# Reshaping a minibinder against an archease domain

Our starting design is a minibinder of 71 residues. It lays its first strand alongside a strand of the target, an archease domain-containing protein from Nitrosopumilales, and the two pair through backbone hydrogen bonds.

The target sequence: MSYKFLDHATDAIIEITAKDIKEAFALAAEAEINLTLDQDKVEEKGKMDFNANGKDLRYLLFSWLEEIPFLLITEGFAIKRIEFNIEENDGYTIKATAYGEPLDVQKHNFKVEIKAPTFYDMEIRTNGKVYMRFLLDL

The starting binder: QDDFERLLEELRRISEERRPIAIIVLSNSEDEGESPVRALYRNDDGSVTILEPVTLDEDEYEELIDWLLSQ

A model of the two together, with the target as the first chain:
Amino acid sequence: MSYKFLDHATDAIIEITAKDIKEAFALAAEAEINLTLDQDKVEEKGKMDFNANGKDLRYLLFSWLEEIPFLLITEGFAIKRIEFNIEENDGYTIKATAYGEPLDVQKHNFKVEIKAPTFYDMEIRTNGKVYMRFLLDL
Amino acid sequence: QDDFERLLEELRRISEERRPIAIIVLSNSEDEGESPVRALYRNDDGSVTILEPVTLDEDEYEELIDWLLSQ
Repeated sequence: MSYKFLDHATDAIIEITAKDIKEAFALAAEAEINLTLDQDKVEEKGKMDFNANGKDLRYLLFSWLEEIPFLLITEGFAIKRIEFNIEENDGYTIKATAYGEPLDVQKHNFKVEIKAPTFYDMEIRTNGKVYMRFLLDL
Repeated sequence: QDDFERLLEELRRISEERRPIAIIVLSNSEDEGESPVRALYRNDDGSVTILEPVTLDEDEYEELIDWLLSQ
């Protein structure tokens, strides 16, 4: 397997199966974190609160997927663990806390910057088990 | 024997344990017909396990996704 291909990648497609929406969203964030850095190398030295919202699940997922790279890159906060709840009240809200430490490019083996999620080819199926598919611009 | 077979065997085992699975697929604008793939899953204690990367051709990728959707 070649890390050279990672250097030339222009996008990443994430495919997820899970038993419910919360589990799927958790794994979506984990996918973004592990695409970006080595999560195993991160220590829980601090925390940052954040939130996401959307009028439906697609907008909620987009908002959620935007927050992770914002914390990692813009705020420079490497994430070890996230605690969150999803609430449905005339739309959706996520209230979350990320646990981790300031990003260290060498310690955390920073690999790639996620520029943005997209709505292109985004799919969420919730009848029974949850399936999610989304594309990230790198 | 081959990397795709090993990946599917591991994912079948994980699926029998009813753990959620994520597949990360990397591509470029050139689309050479091959894609590096990494699978990851979440353990009961909240930790994440990441499998070794595997390069799949288009047929193997379609088979992987068909399997994933059948779960």

The pairing runs from binder Ile21 to Ser27, against target Thr17 back to Thr10. Around that seam, the binder's second and third strands cover target Leu27, Glu30, Ala31 and Asn34, while its second helix rests on target Glu15, Thr17 and Tyr131.

Every structure and binding outcome here is computed, not measured. Each round alters the best design so far, the incumbent, and is judged against it.

## Round 1: L68Y

We begin in the binder's second helix with L68Y, where leucine rests on target Glu15 and Thr17. The modeled complex suggests that this greatly loosens binding. Tyrosine keeps those neighbors and adds target Ile16 and Tyr131, so more contact need not help. Perhaps the ring is too bulky beside the paired strands.

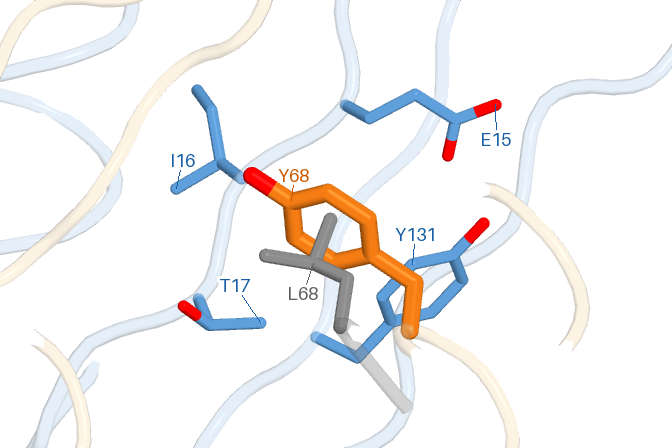
L68Y beside target Glu15, Ile16, Thr17 and Tyr131, with the old side chain gray, the new one orange and target residues blue. Throughout, dashed lines are the polar contacts of just the one model drawn; the discussion ignores those that don't recur across predictions.

## Round 2: I23V, S35E, L40F, V48I

Here we combine I23V, S35E, L40F and V48I. Binder Ile23 pairs with target Glu15, Ser35 has no lasting contact, Leu40 covers target Leu27 and Ala31, and Val48 meets target Glu30. The model expects binding to fall sharply. The old contacts at these positions survive and Phe40 adds target Glu30, while binder Leu68 leaves target Thr17. Crowding by the ring is possible, but no substitution can be singled out.

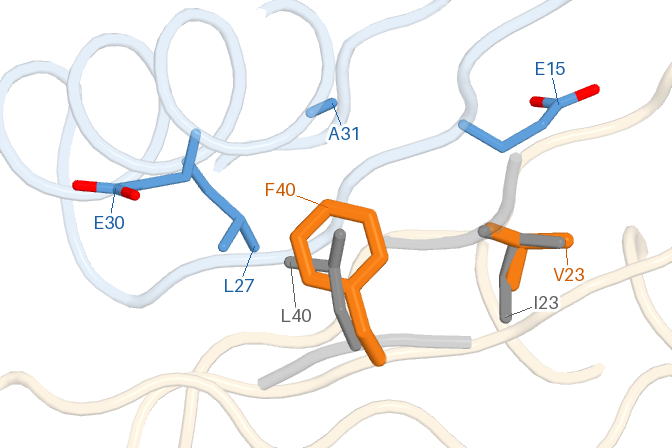
L40F and I23V with target Glu15, Leu27, Glu30 and Ala31.

## Round 3: I21L

I21L changes a residue whose backbone bonds to target Thr17. Bearing this substitution, the binder is predicted to bind with about the same strength. Leucine keeps the bond, which plausibly matters more than side-chain branching. The incumbent stays.

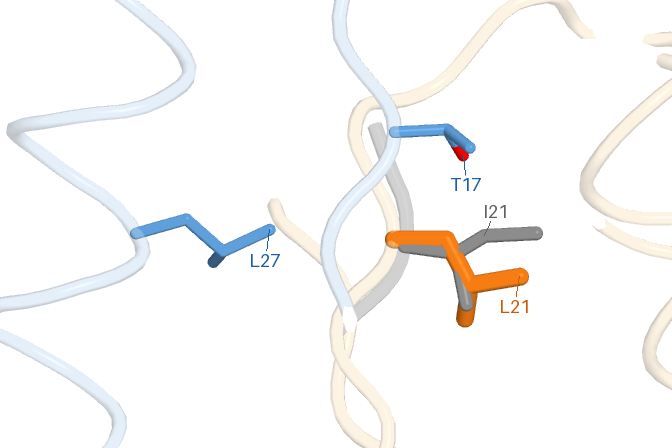
I21L near target Thr17 and Leu27.

## Round 4: Y61F

Y61F removes the hydroxyl from a tyrosine that hydrogen-bonds to target Glu15. In this variant, the binder's predicted hold is essentially unchanged. Phenylalanine has no regular target contact, so the bond seems dispensable, perhaps because water serves the glutamate equally well. We keep tyrosine.

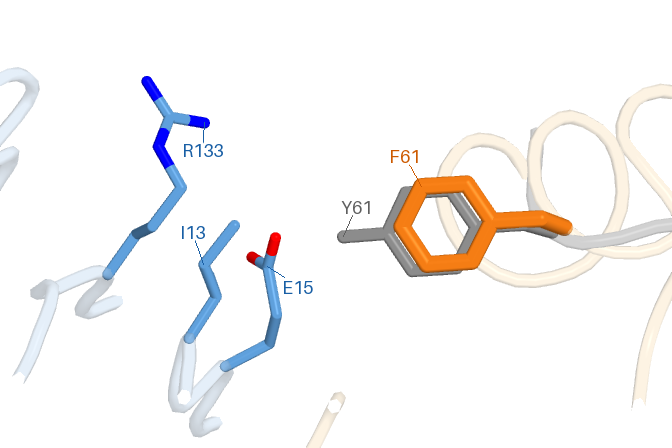
Y61F near target Ile13, Glu15 and Arg133.

## Round 5: I23M

Now take I23M, at the position whose backbone pairs with target Glu15. Predicted affinity falls relative to the incumbent. The pairing persists, though binder Leu40 loses target Leu27. Flexible methionine may brace the strand less well than isoleucine, but the contacts do not settle it.

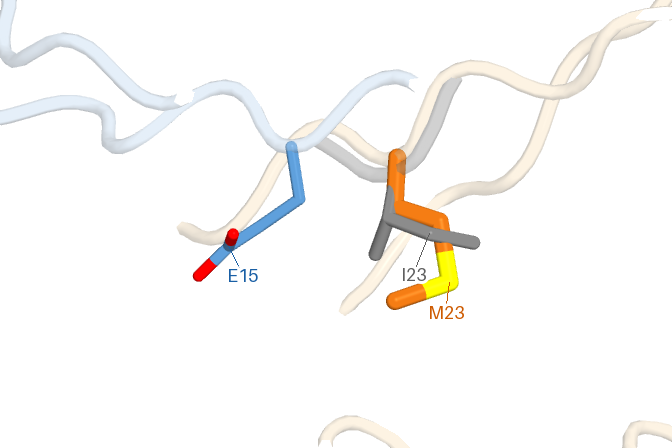
I23M opposite target Glu15.

## Round 6: A22R, I23F, L26M, P36L

Next come A22R, I23F, L26M and P36L. Binder Ala22 sits against target Ile16 and Leu27, and Ile23 pairs with target Glu15. Leu26 touches target Leu6, Ala9 and Ala12, and Pro36 meets target Phe5. This variant is predicted to bind far less tightly. No reliable placement emerges, so we cannot read new contacts. A long, charged arginine in alanine's hydrophobic niche is one suspect.

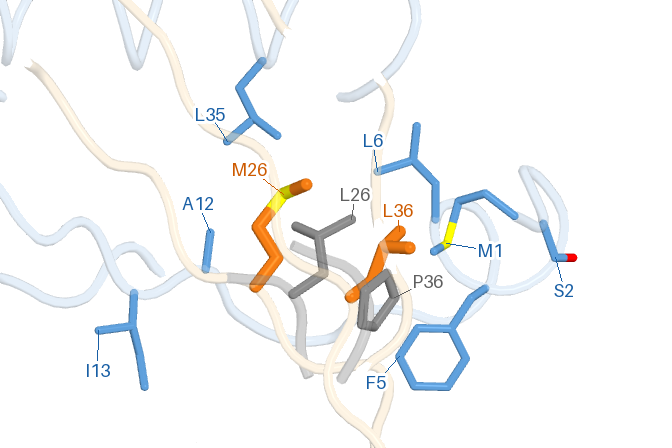
L26M and P36L laid onto the earlier design's pose, with target residues including Phe5, Leu6, Ala12 and Leu35.

## Round 7: A22F

A22F alone replaces the methyl group lying against target Ile16 and Leu27. The modeled complex suggests much looser binding. The ring only grazes target Glu15, Ile16 and Thr17, while binder Pro20 and Leu40 also lose contacts. Probably the niche is too small, and the ring props the surfaces apart.

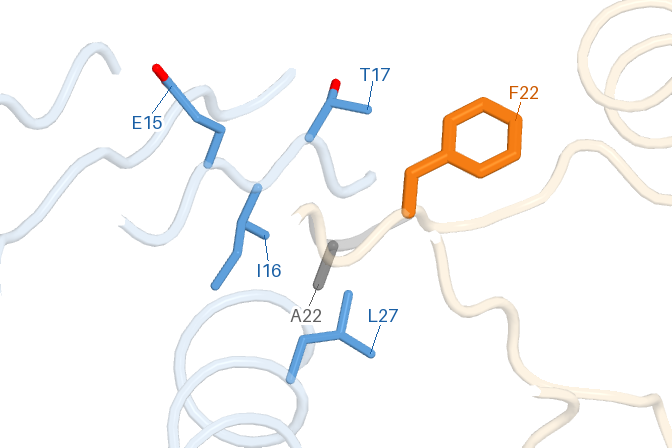
A22F with target Glu15, Ile16, Thr17 and Leu27.

## Round 8: I21T, A22E, S35G, T55S

Consider I21T, A22E, S35G and T55S. Binder Ile21 pairs with target Thr17 and Ala22 touches target Ile16 and Leu27; Ser35 and Thr55 have no consistent partners. The model expects binding to drop steeply. The binder slips, with Ile23 now pairing with target Thr17 instead of Glu15, and Glu22 lies near the like charge of target Glu23. Poor fit at binder position 22 could explain this, though the changes are not separated.

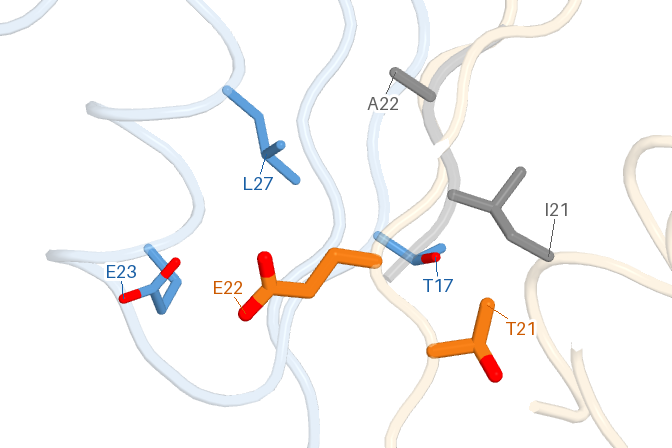
A22E and I21T near target Thr17, Glu23 and Leu27, with the old binder laid onto the new pose.

## Round 9: I50S

I50S shrinks a side chain that leans on target Asn34. Bearing it, the binder is expected to bind about as strongly as before. Serine gives up the contact, but binder Leu40 now touches that asparagine and Arg38 bonds to its backbone, possibly compensating. The incumbent remains.

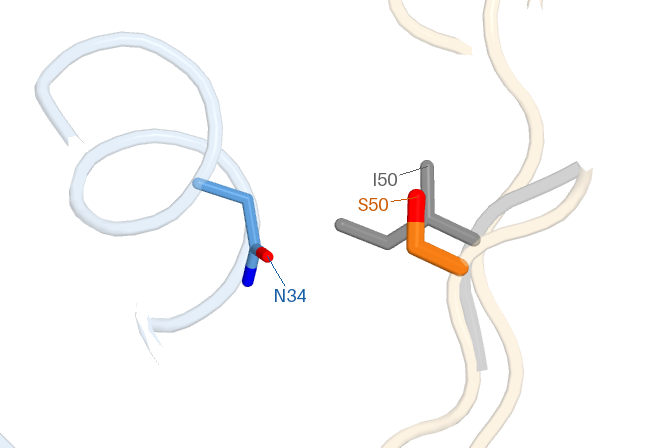
I50S beside target Asn34.

## Round 10: P20H, A22I, S27R, I50L

This round joins P20H, A22I, S27R and I50L. Binder Pro20 touches target Ala18, Glu23 and Leu27, and Ala22 sits in its niche. Ser27 pairs with target Thr10 and Asp11, and Ile50 meets target Asn34. The variant's predicted hold is far weaker. His20 gains hydrogen bonds to target Lys19 and Glu23, and Arg27 reaches target Ile13, yet binder Leu40 loses target Leu27 and Ala31. Extra bulk at binder position 22 is again a plausible, unproven cause.

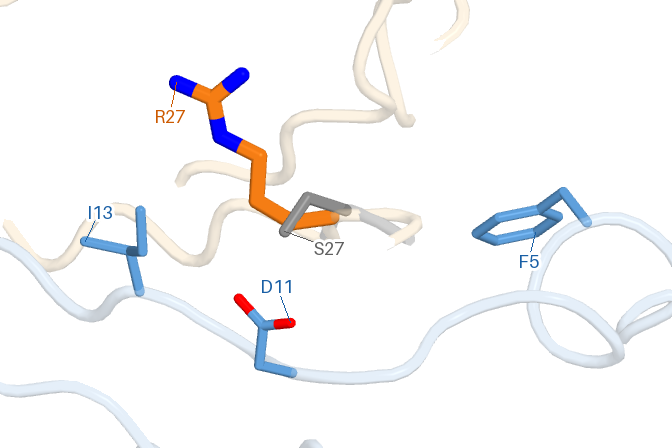
S27R with target Phe5, Asp11 and Ile13.

## Round 11: P20A

P20A replaces the loop proline that touches target Ala18, Glu23 and Leu27. Predicted affinity rises, and this variant becomes the incumbent. Alanine keeps only target Ala18 and Glu23, and binder Arg42 loses its salt bridge to target Glu30, so the contacts do not explain the gain. Removing proline's rigid ring may ease the backbone into the strand pairing.

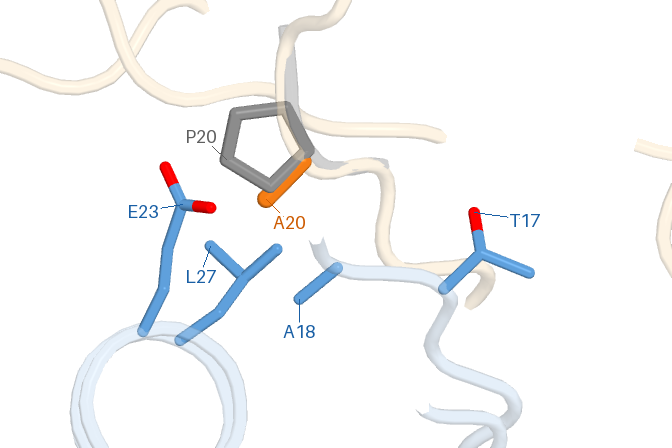
P20A near target Thr17, Ala18, Glu23 and Leu27.

## Round 12: I50F

With Ala20 carried forward, we try I50F, where isoleucine touches target Asn34. The variant is predicted to bind about as tightly as the incumbent. Phenylalanine meets the same asparagine. Since serine also makes little difference, this position appears permissive. Isoleucine stays.

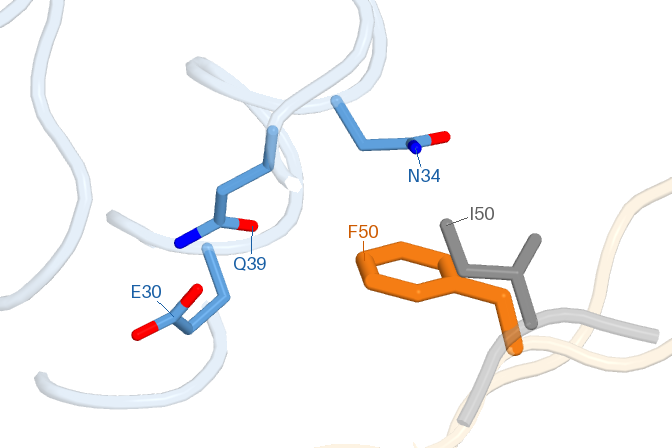
I50F near target Glu30, Asn34 and Gln39.

## Round 13: L40V

L40V shortens a side chain resting on target Leu27. The modeled complex suggests that this loosens binding. Valine scarcely reaches that residue. Since round 9 loses the same contact harmlessly, leucine may matter more for filling the space over the target helix than for any one partner.

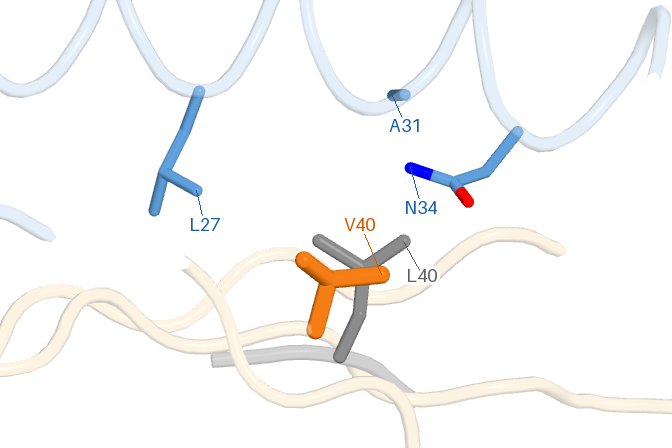
L40V with target Leu27, Ala31 and Asn34.

## Round 14: R38I

R38I replaces an arginine lying near the positive charge of target Lys111. The model expects binding to rise, giving us a new incumbent. Isoleucine settles against target Tyr3 and Phe5. The likely benefit is twofold: a repulsion disappears, and a hydrophobic side chain meets aromatic rings.

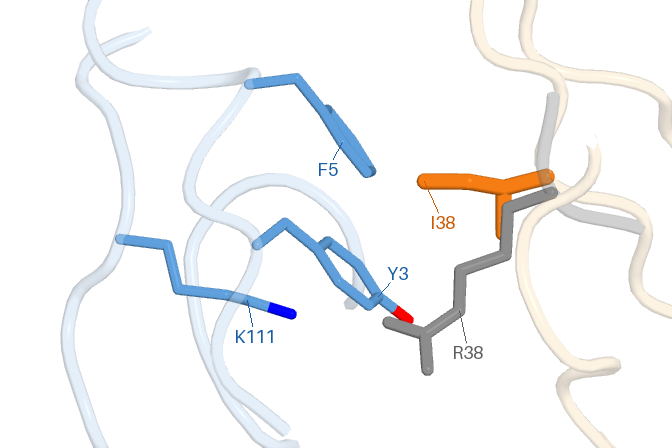
R38I with target Tyr3, Phe5 and Lys111.

## Round 15: L26F, S27K, N28S, T55L

Onto Ala20 and Ile38 we add L26F, S27K, N28S and T55L. Binder Leu26 now touches target Phe5, Leu6 and Ala12, while Ser27 bonds to target Thr10 and Asp11. Asn28 brushes target His8 through Thr10, and Thr55 has no stable contact.

Bearing these substitutions, the binder is predicted to bind more strongly, and all are carried forward. Phe26 extends its reach to target Ala9, Leu35 and Leu138. Lys27 keeps the backbone pairing and lies on target Ile13, Ser28 touches target His8, and Leu55 still has no partner. Fuller hydrophobic packing by Phe26 is an attractive explanation, but the credit belongs to the set.

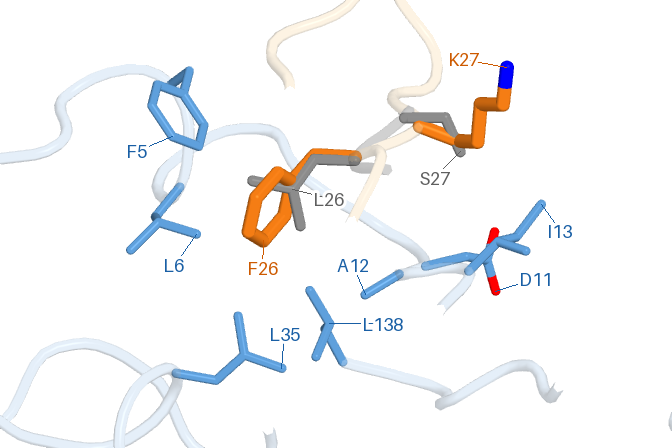
L26F and S27K with target Phe5, Leu6, Asp11, Ala12, Ile13, Leu35 and Leu138.

## Round 16: A22Q, V25W, F26A, V48N

Now we combine A22Q, V25W, F26A and V48N. Binder Ala22 touches target Ile16 and Leu27, Val25 pairs with target Ile13, Phe26 occupies the hydrophobic pocket just described, and Val48 meets target Glu30. The variant's predicted hold is much weaker. Gln22 and Asn48 form new hydrogen bonds and Trp25 keeps the pairing, but Ala26 hardly reaches the target. Emptying one pocket while crowding another may be responsible; we cannot separate the effects.

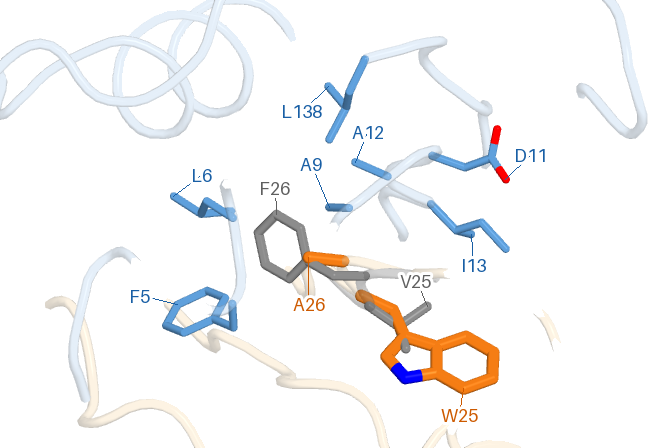
F26A and V25W with target residues including Phe5, Leu6, Ala12, Ile13 and Leu138.

## Round 17: R18G

R18G removes a loop side chain with no persistent target contact. Predicted affinity stays about level. Glycine makes no contact either, consistent with a position outside the interface. The incumbent stands.

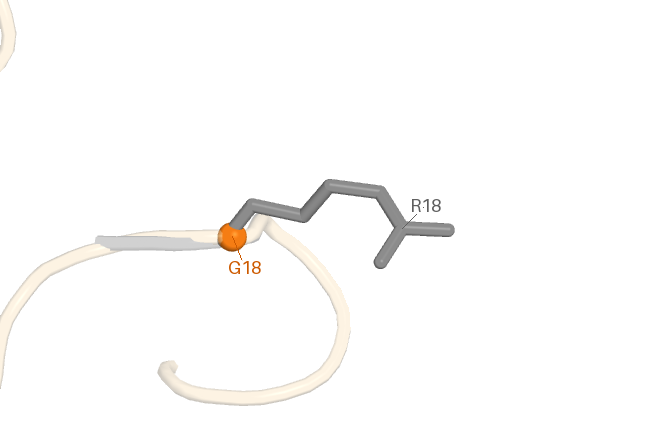
R18G, with no target residue close enough to be drawn.

## What the predictions favor

The best design overall comes from round 15. It carries P20A, L26F, S27K, N28S, R38I and T55L, and is predicted to bind far better than the start, with a confidently modeled interface.

Its sequence: QDDFERLLEELRRISEERRAIAIIVFKSSEDEGESPVIALYRNDDGSVTILEPVLLDEDEYEELIDWLLSQ

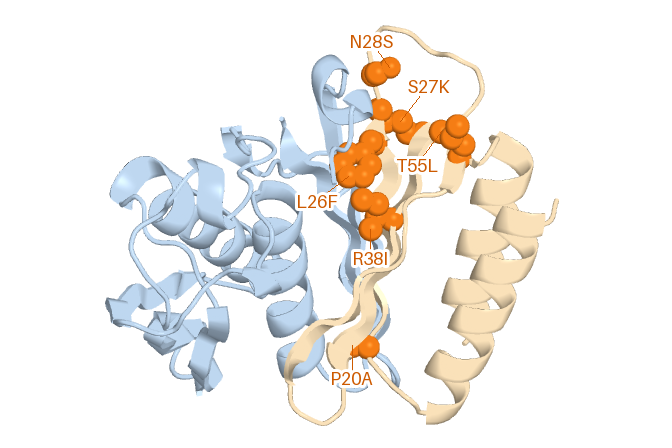
The final complex, with the target pale blue, the binder pale orange and side chains that differ from the start as orange spheres.

So what does this target want? The predictions favor a binder strand, residues 21 to 27, paired in register with target Thr17 through Thr10. They favor alanine over proline just before it, a small alanine at position 22, and isoleucine over methionine at 23. At binder position 26 they point to a large hydrophobic side chain, though phenylalanine is never tested alone.

Beside that strand, they favor a hydrophobic residue at binder position 38, away from positive charge given the nearby target Lys111, and leucine over valine at 40 and over tyrosine at 68. Binder positions 18, 21, 50 and 61 tolerate the single substitutions tried.

Above all, the predictions argue against bulk at binder position 22, where every variant with a larger residue fares far worse. Extra contacts and hydrogen bonds do not appear to make up for a poor fit.